# Side-chain swaps in an antibody Fv against an SCP2 domain

The target was the SCP2 sterol-binding domain-containing protein from a Thermoanaerobaculia bacterium.

Target sequence (residues unprefixed): MSADALFSSDWAAALERELAGDDDFRRHAGSWRASLLLVLEADDFHGIREERVLFLDLAHASGHAVRPALPGDDRAARVRVAGPAAAWLDVLGGGLDPSTALMSGRLRLERGSLFSLLPHLEAARRLFAAARRVGIGQSAATELP

Starting Fv (heavy chain H: and light chain L:, each numbered sequentially): VH: EVQLVESGGGLVQPGKSLKLSCEASGFDEYDSYMHWVRQAPGRGLESVAYIDLDEDDIKYADAVKGRFTVSRDNAKNLLFLQMNILKSEDTAMYYCARSDGYIVYWGQGTMVTVSS VL: DIQMTQSPSSLPASLGDRVTINCQASQDILFALNWYQQKPGKAPKLLIYYAARLEDGVPSRFSGSGSGRDSSFTISSLESEDIGSYYCQQAFTLPMTFGPGTKLEIK

The two are predicted to dock like this:
Amino acid sequence: MSADALFSSDWAAALERELAGDDDFRRHAGSWRASLLLVLEADDFHGIREERVLFLDLAHASGHAVRPALPGDDRAARVRVAGPAAAWLDVLGGGLDPSTALMSGRLRLERGSLFSLLPHLEAARRLFAAARRVGIGQSAATELP
Amino acid sequence: EVQLVESGGGLVQPGKSLKLSCEASGFDEYDSYMHWVRQAPGRGLESVAYIDLDEDDIKYADAVKGRFTVSRDNAKNLLFLQMNILKSEDTAMYYCARSDGYIVYWGQGTMVTVSS
Amino acid sequence: DIQMTQSPSSLPASLGDRVTINCQASQDILFALNWYQQKPGKAPKLLIYYAARLEDGVPSRFSGSGSGRDSSFTISSLESEDIGSYYCQQAFTLPMTFGPGTKLEIK
């Protein structure tokens, strides 16, 4: 998966659609009352000229919002997780568990509480599984192991 | 620059009430939990109550349930513990704590002594 | 609630000794384990977070390890300023809960 597509507007819209059809994610996320900022740090090597911030609203009864962050979201979100493209790619590729990413400092909890995240790790893992399907692209989604 | 300052401790007779306060400063508003943790003389640390930012997630230790009430005033950055029907077993140093990310911030504590 | 146990409860040791304190949780808490030092009359001071991460300003003779249910805390060479009580605390789920403590003493 190319890092230059991560957290873009089109990528966010695709993830939102993927999660809307994902009953397993919805089931695990039902108890997770969080608004989150996911931050992809700027990285000239990967073609990411400026940081990209994704806003997720998981407490929505009628669905989940996934979109690029707007100015007001920074003050409203309860959780902020930031990291470089290499870390996000490893998580999305399935080679780095989100809990290990936090423990190692490759992804950093910059705002919010561990109590808001750790009980919901399975929902987070399913979120990243959905994101992997988006990142793999169009034709081979059913071929994943 | 972050600080937690408890007040309101003192000597009180069994069966009476006392209200503790904690003033928090230097913290940004976001998802966080405030806690009351107590330590009886010569004993270990025991969580008494916690409360989240929106006051939607509140819990008490079994030993204080029904007698103690935690509340917060976010506009004034205050955390409170109303302690009713005090018992000698409630004698302890009471700490205000705030969990924020991986860090738990602690105040200096306020001593509550319940004695005839 | 997650029950925390801690051993030993009292630990007499000599200066220069390697000291190890163990902590066990009643369920898997992953890496969400903190270690505190407490001096008499003072609030607990964070030494180790995420089971093994050293807090800024804490001497490198302190270390932690473990995951899941079992964690340990080590002082590689005991110094006189290390006397006090030590507590593990789980940061996995609310309410936060603590081990019963280990009193470290010079023998």
């Amino acid at each position: 998966m190319s890092a230059d597509a991560l957290f873009s507007s089109d990528w966010a819209a695709a993830l939102e659609r993927e999660l809307a059809g994902d009953d397993d994610f919805r089931r695990h996320a039902g108890s997770w009352r969080a608004s989150l900022l996911l931050v992809l740090e700027a990285d000239d090597f990967h073609g990411i000229r400026e940081e990209r911030v994704l806003f997720l609203d998981l407490a929505h009864a009628s669905g989940h919002a996934v979109r690029p962050a707007l100015p007001g979201d920074d003050r409203a979100a309860r959780v902020r997780v930031a990291g470089p493209a290499a870390a996000w790619l490893d998580v999305l590729g399935g080679g780095l568990d989100p809990s290990t990413a936090l423990m190692s400092g490759r992804l950093r909890l910059e705002r919010g509480s561990l109590f808001s995240l750790l009980p919901h790790l399975e929902a987070a893992r399913r979120l990243f599984a959905a994101a992997r399907r988006v990142g793999i692209g169009q034709s081979a989604a059913t071929e994943l192991p | 620059e972050v600080q937690l300052v408890e007040s309101g401790g003192g000597l009180v007779q069994p069966g009476k009430s006392l209200k503790l306060s904690c003033e928090a400063s230097g913290f940004d508003e976001y998802d966080s939990y405030m806690h009351w943790v107590r330590q009886a003389p010569g004993r270990g640390l025991e969580s008494v109550a916690y409360i989240d930012l929106d006051e939607d997630d509140i819990k008490y230790a079994d030993a204080v349930k029904g007698r103690f009430t935690v509340s917060r005033d976010n506009a004034k950055n205050l955390l409170f513990l109303q302690m009713n029907i005090l018992k000698s077993e409630d004698t302890a140093m009471y700490y205000c704590a705030r969990s924020d990310g991986y860090i738990v911030y602690w105040g200096q504590g306020t001593m509550v002594t319940v004695s005839s | 609630d997650i029950q925390m146990t801690q051993s030993p409860s009292s630990l007499p040791a000599s200066l220069g000794d390697r000291v190890t304190i163990n902590c066990q949780a009643s369920q898997d808490i992953l890496f969400a384990l903190n270690w505190y030092q407490q001096k008499p009359g003072k609030a607990p001071k964070l030494l180790i977070y995420y089971a093994a991460r050293l807090e800024d300003g804490v001497p490198s003779r302190f270390s932690g390890s473990g995951s899941g249910r079992d964690s340990s805390f080590t002082i590689s060479s005991l110094e006189s300023e290390d006397i006090g009580s030590y507590y593990c605390q789980q940061a996995f789920t609310l309410p936060m809960t603590f081990g019963p403590g280990t009193k470290l003493e010079i023998k």

All structures and outcomes here were computed, and none was confirmed by experiment.

## H:D56S + L:A91E + L:L94V

In CDR-L3, L:Ala91 grazed the target's Leu114, Phe115 and Leu118, while L:Leu94 packed against Phe115. H:Asp56 in CDR-H2 had no stable partner. Owing to these swaps, the predicted complex strengthened, and the candidate became the best design so far.

L:Glu91 packed against Leu114 and Phe115, L:Val94 kept the Phe115 contact, and H:His35 also came to rest on that ring. H:Ser56 remained unengaged. Closer enclosure of Phe115 may explain the gain, though no single swap could be credited.

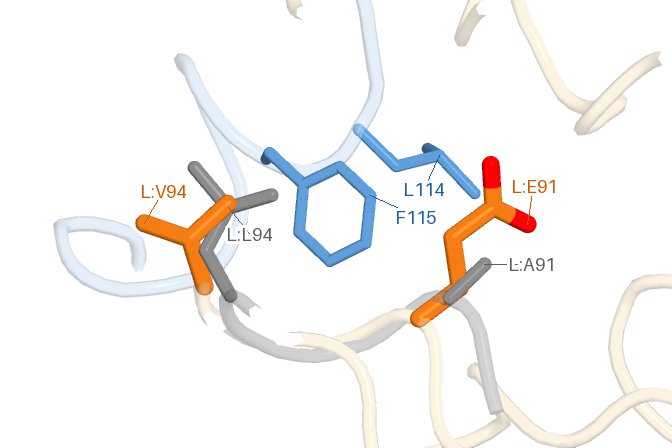
L:A91E and L:L94V beside Leu114 and Phe115, with old side chains gray, new ones orange and target residues blue. Throughout, dashed lines are the polar contacts of just the one model drawn; some don't hold up in repeat predictions, and the text doesn't count them.

## H:D31S

H:Asp31 in CDR-H1 lay against the target's Arg78 and formed a salt bridge with it. With H:D31S in place, the binder was predicted to fall far short of the best design so far.

No reliable binding pose emerged. Serine is short and uncharged, so the loss of the ion pair was a likely cause.

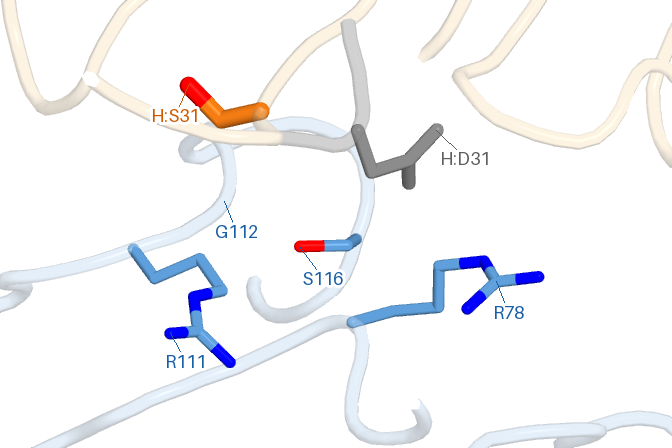
H:D31S with target Arg78, Arg111, Gly112 and Ser116.

## H:D31V + H:G101Y + L:Y50S + L:F92M

Besides H:Asp31, this candidate altered H:Gly101 in CDR-H3, which made backbone-to-backbone hydrogen bonds with Gly112 and Leu114. L:Tyr50 in CDR-L2 packed against Leu102, Met103 and Leu114 and hydrogen-bonded to the backbone of target Ser99, and L:Phe92 rested on Leu118. The model indicated that the swaps greatly weakened the interface.

The Fv could not be placed with confidence. Losing a charge and two aromatic rings while adding bulk at a close backbone contact offered several inseparable explanations.

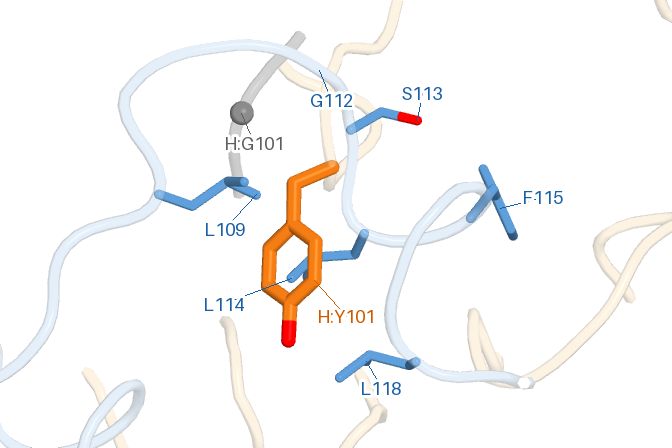
H:G101Y overlaid on the earlier pose, near target Leu109, Gly112, Ser113, Leu114, Phe115 and Leu118.

## H:Y30E + H:S99T + L:F92P

H:Tyr30 in CDR-H1 packed against Arg111, H:Ser99 in CDR-H3 against Phe115, and L:Phe92 against Leu118. Given these swaps, the binder was expected to bind far worse.

Its docking became uncertain. Glutamate might in principle have paired with Arg111, but two packing rings had been removed, and proline may have distorted CDR-L3.

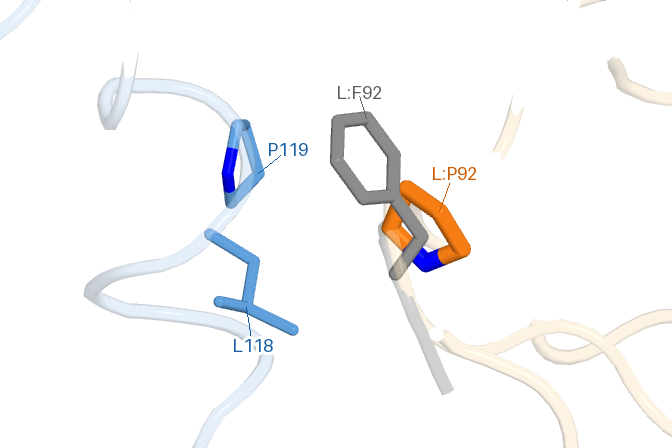
L:F92P superimposed on the earlier pose, beside target Leu118 and Pro119.

## L:L30I + L:F31Y + L:R53Y + L:E91G

In CDR-L1, L:Leu30 brushed target Ser99, Leu118 and Leu121, and L:Phe31 packed against Met103. L:Arg53 in CDR-L2 hydrogen-bonded to the backbone of Leu102 and Met103, while L:Glu91 lay against Leu114 and Phe115. Applied together, the swaps were predicted to be highly detrimental to binding.

No dependable pose was found. Glycine removed the packing side chain at L:91, and tyrosine could hardly copy arginine's bonding geometry, but either CDR-L1 swap might also have contributed.

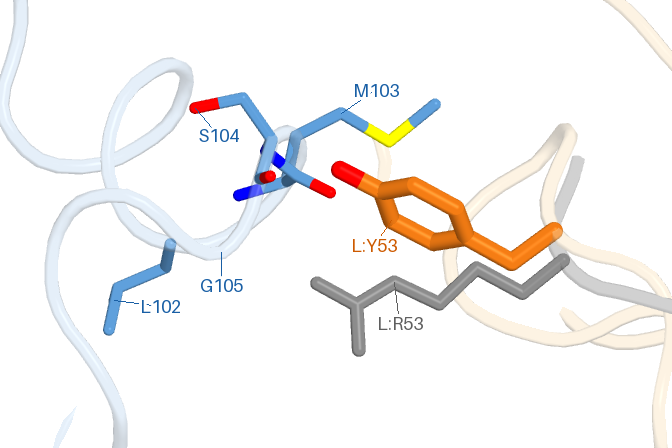
L:R53Y laid onto the earlier pose, with target Leu102, Met103, Ser104 and Gly105.

## L:R53S

This candidate changed only L:Arg53, the hydrogen-bond donor to the backbone of helical Leu102 and Met103. Owing to L:R53S, the modelled complex weakened sharply.

The binding mode was left unresolved. Serine can donate a hydrogen bond, but it was probably too short to reach these carbonyls.

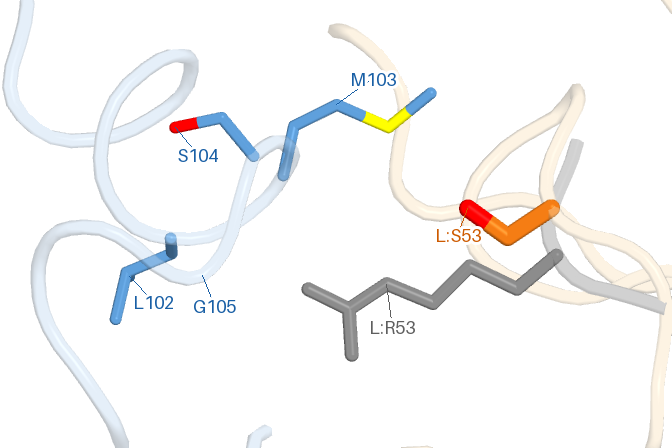
L:R53S overlaid on the earlier pose, near target Leu102, Met103, Ser104 and Gly105.

## L:T93Y

L:Thr93 in CDR-L3 made only glancing contact with Phe115 and Pro119. With L:T93Y in place, the binder appeared in the prediction to trail the best design so far by a wide margin.

There was no trustworthy pose, and such faint contacts did not explain the loss. The large ring may have crowded the target or disturbed its own loop.

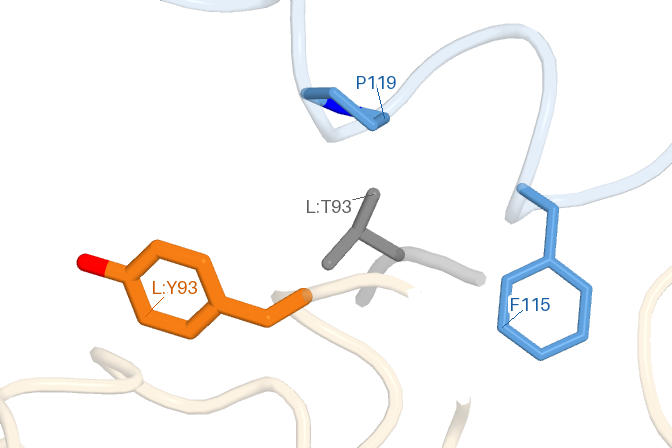
L:T93Y set onto the earlier pose, beside target Phe115 and Pro119.

## H:G101E

H:Gly101 paired its backbone with that of Gly112 and Leu114. According to the model, H:G101E severely weakened the interface.

The Fv found no settled position. Glycine lets two main chains approach closely and adopts angles that other residues resist. A need for that compactness or flexibility would also fit the earlier candidate carrying tyrosine here.

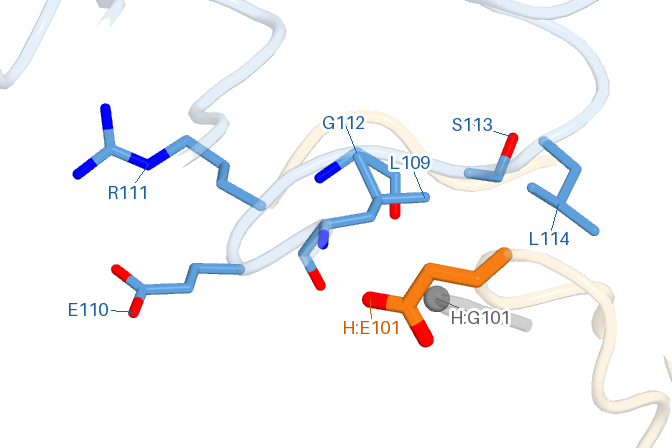
H:G101E overlaid on the earlier pose, along target residues Leu109 to Leu114.

## L:Y50E

The ring of L:Tyr50 covered Leu102, Met103 and Leu114, and its hydroxyl bonded to the backbone of target Ser99. Given L:Y50E, the binder was likely, on the prediction, to bind much worse.

No convincing complex formed in the model. Glutamate offered a charge to a hydrophobic patch and, like the serine tried earlier, probably could not replace the ring's broad surface.

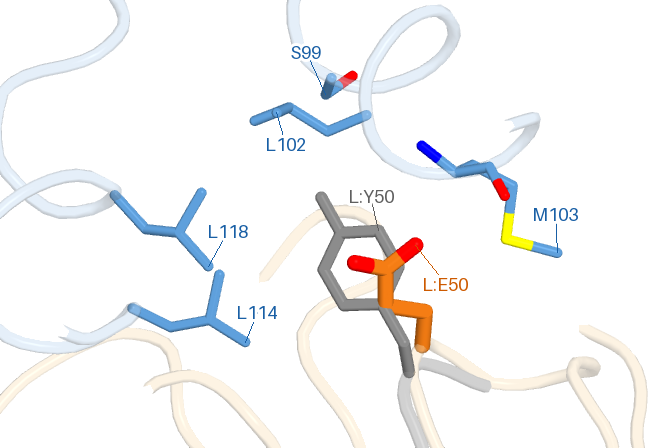
L:Y50E superimposed on the earlier pose, with target Ser99, Leu102, Met103, Leu114 and Leu118.

## H:H35M + H:V104M + L:F31L + L:E91R

H:His35 in CDR-H1 packed against Phe115, L:Phe31 against Met103, and L:Glu91 against Leu114 and Phe115. H:Val104 in CDR-H3 had no lasting contact. Applied to this binder, the set was predicted to harm binding badly.

The pose was again indeterminate. A longer, oppositely charged residue at L:91 may have fitted poorly, though the rings lost at H:35 and L:31 were equally plausible causes.

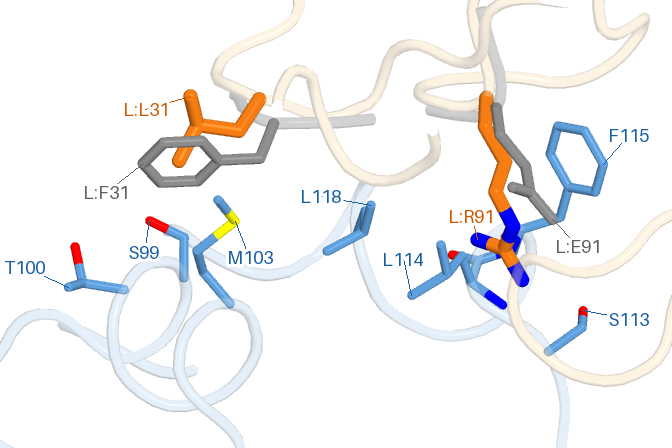
L:E91R and L:F31L laid onto the earlier pose, near target Ser99, Met103, Leu114, Phe115 and Leu118.

## L:L30H

L:Leu30 lightly touched target Ser99, Leu118 and Leu121. Owing to L:L30H, the computed complex became far weaker.

The model could not settle on an arrangement. A polar ring may have suited the neighboring leucines poorly, although the sparse contacts hardly accounted for so large an effect.

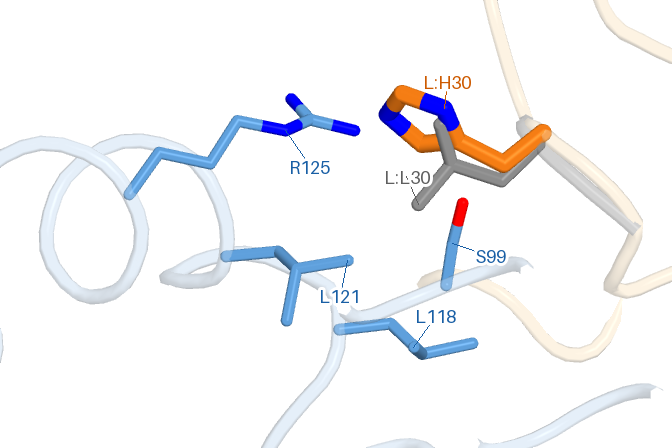
L:L30H overlaid on the earlier pose, with target Ser99, Leu118, Leu121 and Arg125.

## H:D100N + H:V104T + L:A52I + L:R53N

H:Asp100 in CDR-H3 skimmed Gly112 and Ser113, and H:Val104 had no steady partner. In CDR-L2, L:Ala52 just reached Met103, while L:Arg53 bonded to the backbone of Leu102 and Met103. With these swaps in place, the binder was predicted to outbind the best design so far, and it took over that role.

H:Asn100 packed against Arg111 and hydrogen-bonded to the Gly112 backbone. L:Ile52 packed against Met103, L:Asn53 kept the bond to that residue's backbone, and H:Thr104 stayed unengaged. Elsewhere, H:Tyr30 gained Asp74, and L:Phe31 gained Leu102 and Leu114. H:Ser99 lost its packing on Phe115, H:Gly101 its bond to Leu114, and H:Tyr102 its bond to the Leu102 backbone.

Amides that donate to backbone carbonyls, together with fuller cover of Met103, plausibly outweighed the losses, but the individual contributions were unknown.

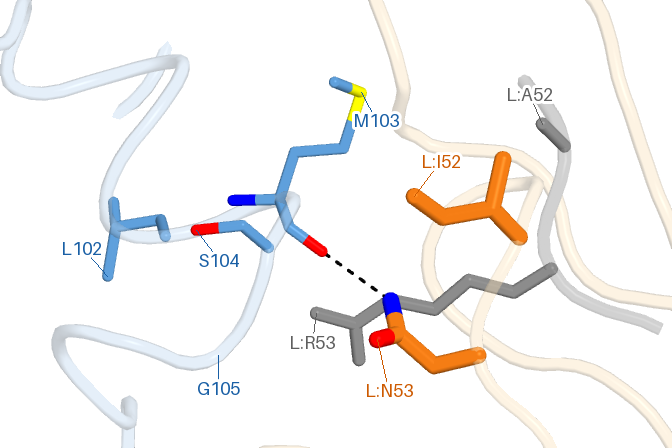
L:R53N and L:A52I beside target Leu102, Met103, Ser104 and Gly105.

## L:F92Y

L:Phe92 in CDR-L3 packed against Leu118, a target loop residue. The model indicated that L:F92Y weakened the interface drastically.

One added hydroxyl left the pose in doubt. It may have lacked room or a polar partner. Methionine and proline had also appeared here in poorly faring candidates, suggesting a close fit for phenylalanine, though both came with other swaps.

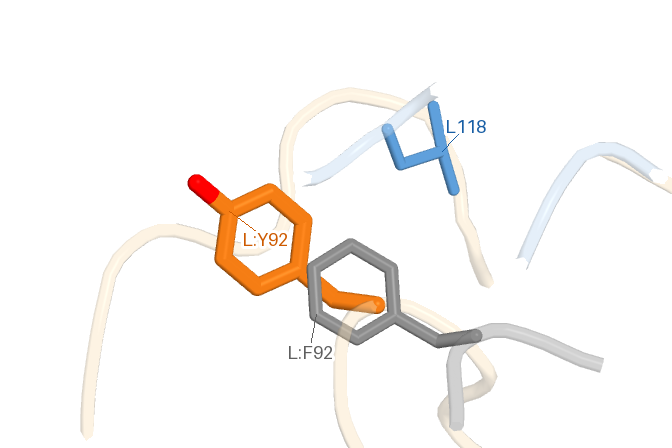
L:F92Y next to target Leu118.

## L:N53Y

L:Asn53 hydrogen-bonded to the Met103 backbone. Given L:N53Y, the binder was expected to bind far less well.

No credible pose remained. Arginine and asparagine had both reached this backbone with nitrogen donors. Serine was presumably too short, and tyrosine too bulky and rigid to aim its hydroxyl there.

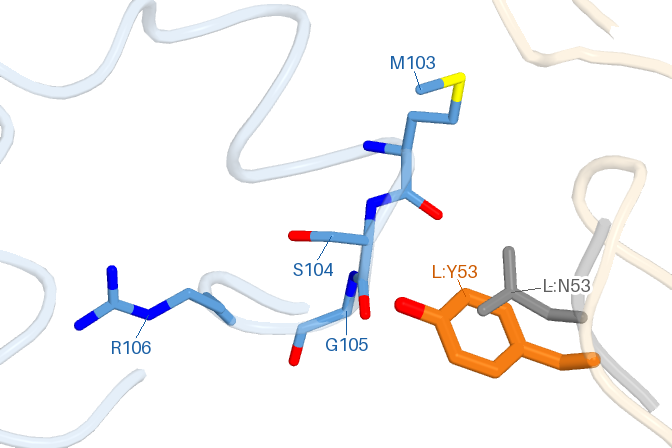
L:N53Y set onto the earlier pose, near target Met103, Ser104, Gly105 and Arg106.

## H:L53P

H:Leu53 in CDR-H2 made no consistent contact with the target. Applied to this binder, H:L53P was predicted to benefit binding, and the candidate became the best design so far.

H:Pro53 packed against Arg78, and H:Asn100 gained a hydrogen bond to the backbone of Glu110 in a target strand. Proline may also have steadied the loop between H:Asp52 and H:Asp54, presenting their charges to Arg78.

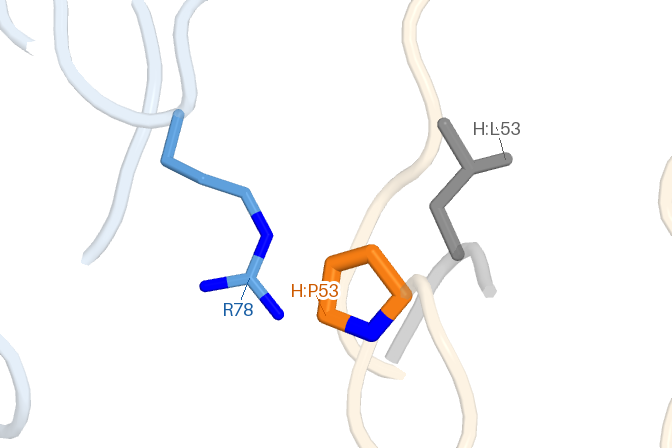
H:L53P beside target Arg78.

## L:A32T

L:Ala32 in CDR-L1 packed against Leu114. Owing to L:A32T, the predicted complex weakened greatly.

L:Thr32 still touched Leu114, but L:Glu91 lost a backbone-to-backbone hydrogen bond with Phe115. The branched side chain probably needed more room than the methyl group and pushed these main chains out of register.

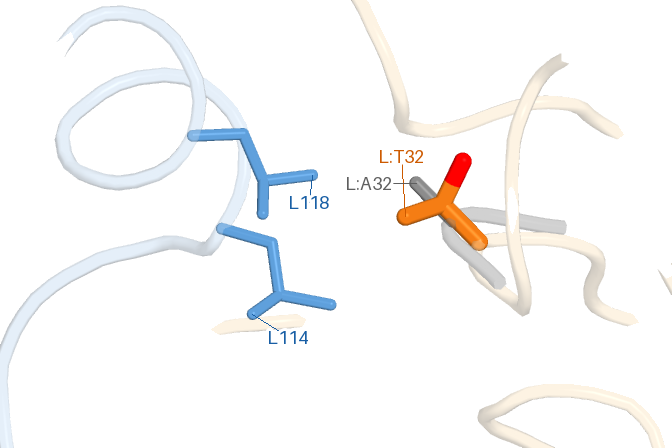
L:A32T with target Leu114 and Leu118.

## H:S99L

H:Ser99 in CDR-H3 by now only brushed Phe115. With H:S99L in place, the binder was predicted to underperform the best design so far.

H:Leu99 found no stable contact. CDR-H1 gained an H:Asp28 salt bridge and H:Asp31 packing with Arg111, plus an H:Tyr30 hydrogen bond to Arg75. However, H:Tyr33 lost Ser113, H:Pro53 lost Arg78, and H:Asn100 lost its bond to Glu110. The extra bulk seemed to shift the heavy-chain loops without improving the packing around Phe115.

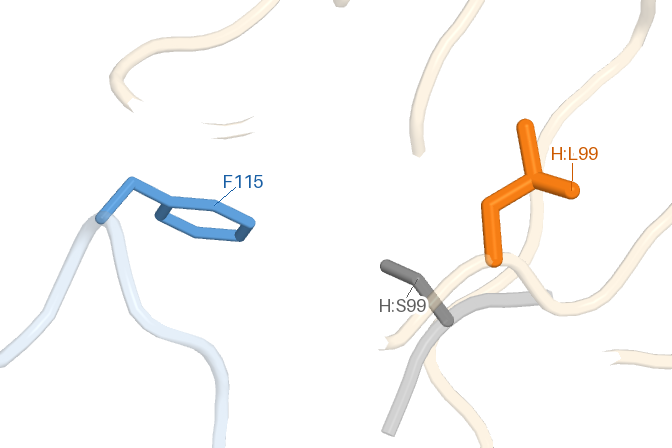
H:S99L near target Phe115.

## The final design

The best design overall was the H:L53P candidate, which also carried H:D56S + H:D100N + H:V104T + L:A52I + L:R53N + L:A91E + L:L94V. It was predicted to bind far better than the starting Fv, with a confidently modelled interface.

Final sequence: VH: EVQLVESGGGLVQPGKSLKLSCEASGFDEYDSYMHWVRQAPGRGLESVAYIDPDESDIKYADAVKGRFTVSRDNAKNLLFLQMNILKSEDTAMYYCARSNGYITYWGQGTMVTVSS VL: DIQMTQSPSSLPASLGDRVTINCQASQDILFALNWYQQKPGKAPKLLIYYAINLEDGVPSRFSGSGSGRDSSFTISSLESEDIGSYYCQQEFTVPMTFGPGTKLEIK

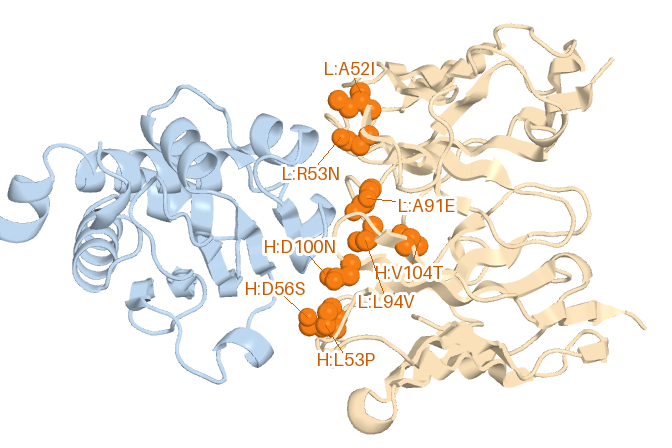
The whole final complex, with the target pale blue, the binder pale orange and side chains that differ from the start as orange spheres.

## What the target wants from a binder

The predictions favored aromatic and aliphatic cover for the target's hydrophobic residues. H:Tyr33, H:Tyr50 and L:Val94 surrounded Phe115. L:Phe31 spanned Leu102, Met103, Leu114 and Leu118, supported by L:Ile52 on Met103, L:Tyr50 and L:Ala32 on Leu114, and L:Leu30 and L:Phe92 on Leu118. L:Glu91 packed against Leu114 while hydrogen-bonding to Ser113 and the Phe115 backbone.

Exposed target backbone favored well-placed partners: asparagine at H:100 for Glu110 and Gly112, glycine at H:101 for Gly112, and asparagine or arginine at L:53 for Met103. Arg78 favored acidic neighbors, finally H:Asp52 and H:Asp54 with H:Pro53 between them, while H:Tyr30 engaged Asp74, Arg75 and Arg111.

The predictions argued against added bulk at H:99, H:101, L:32 and L:93, added polarity at L:30, L:50 and L:92, and serine or tyrosine at L:53. They also favored keeping aspartate at H:31, although its Arg78 bridge was no longer among the final contacts.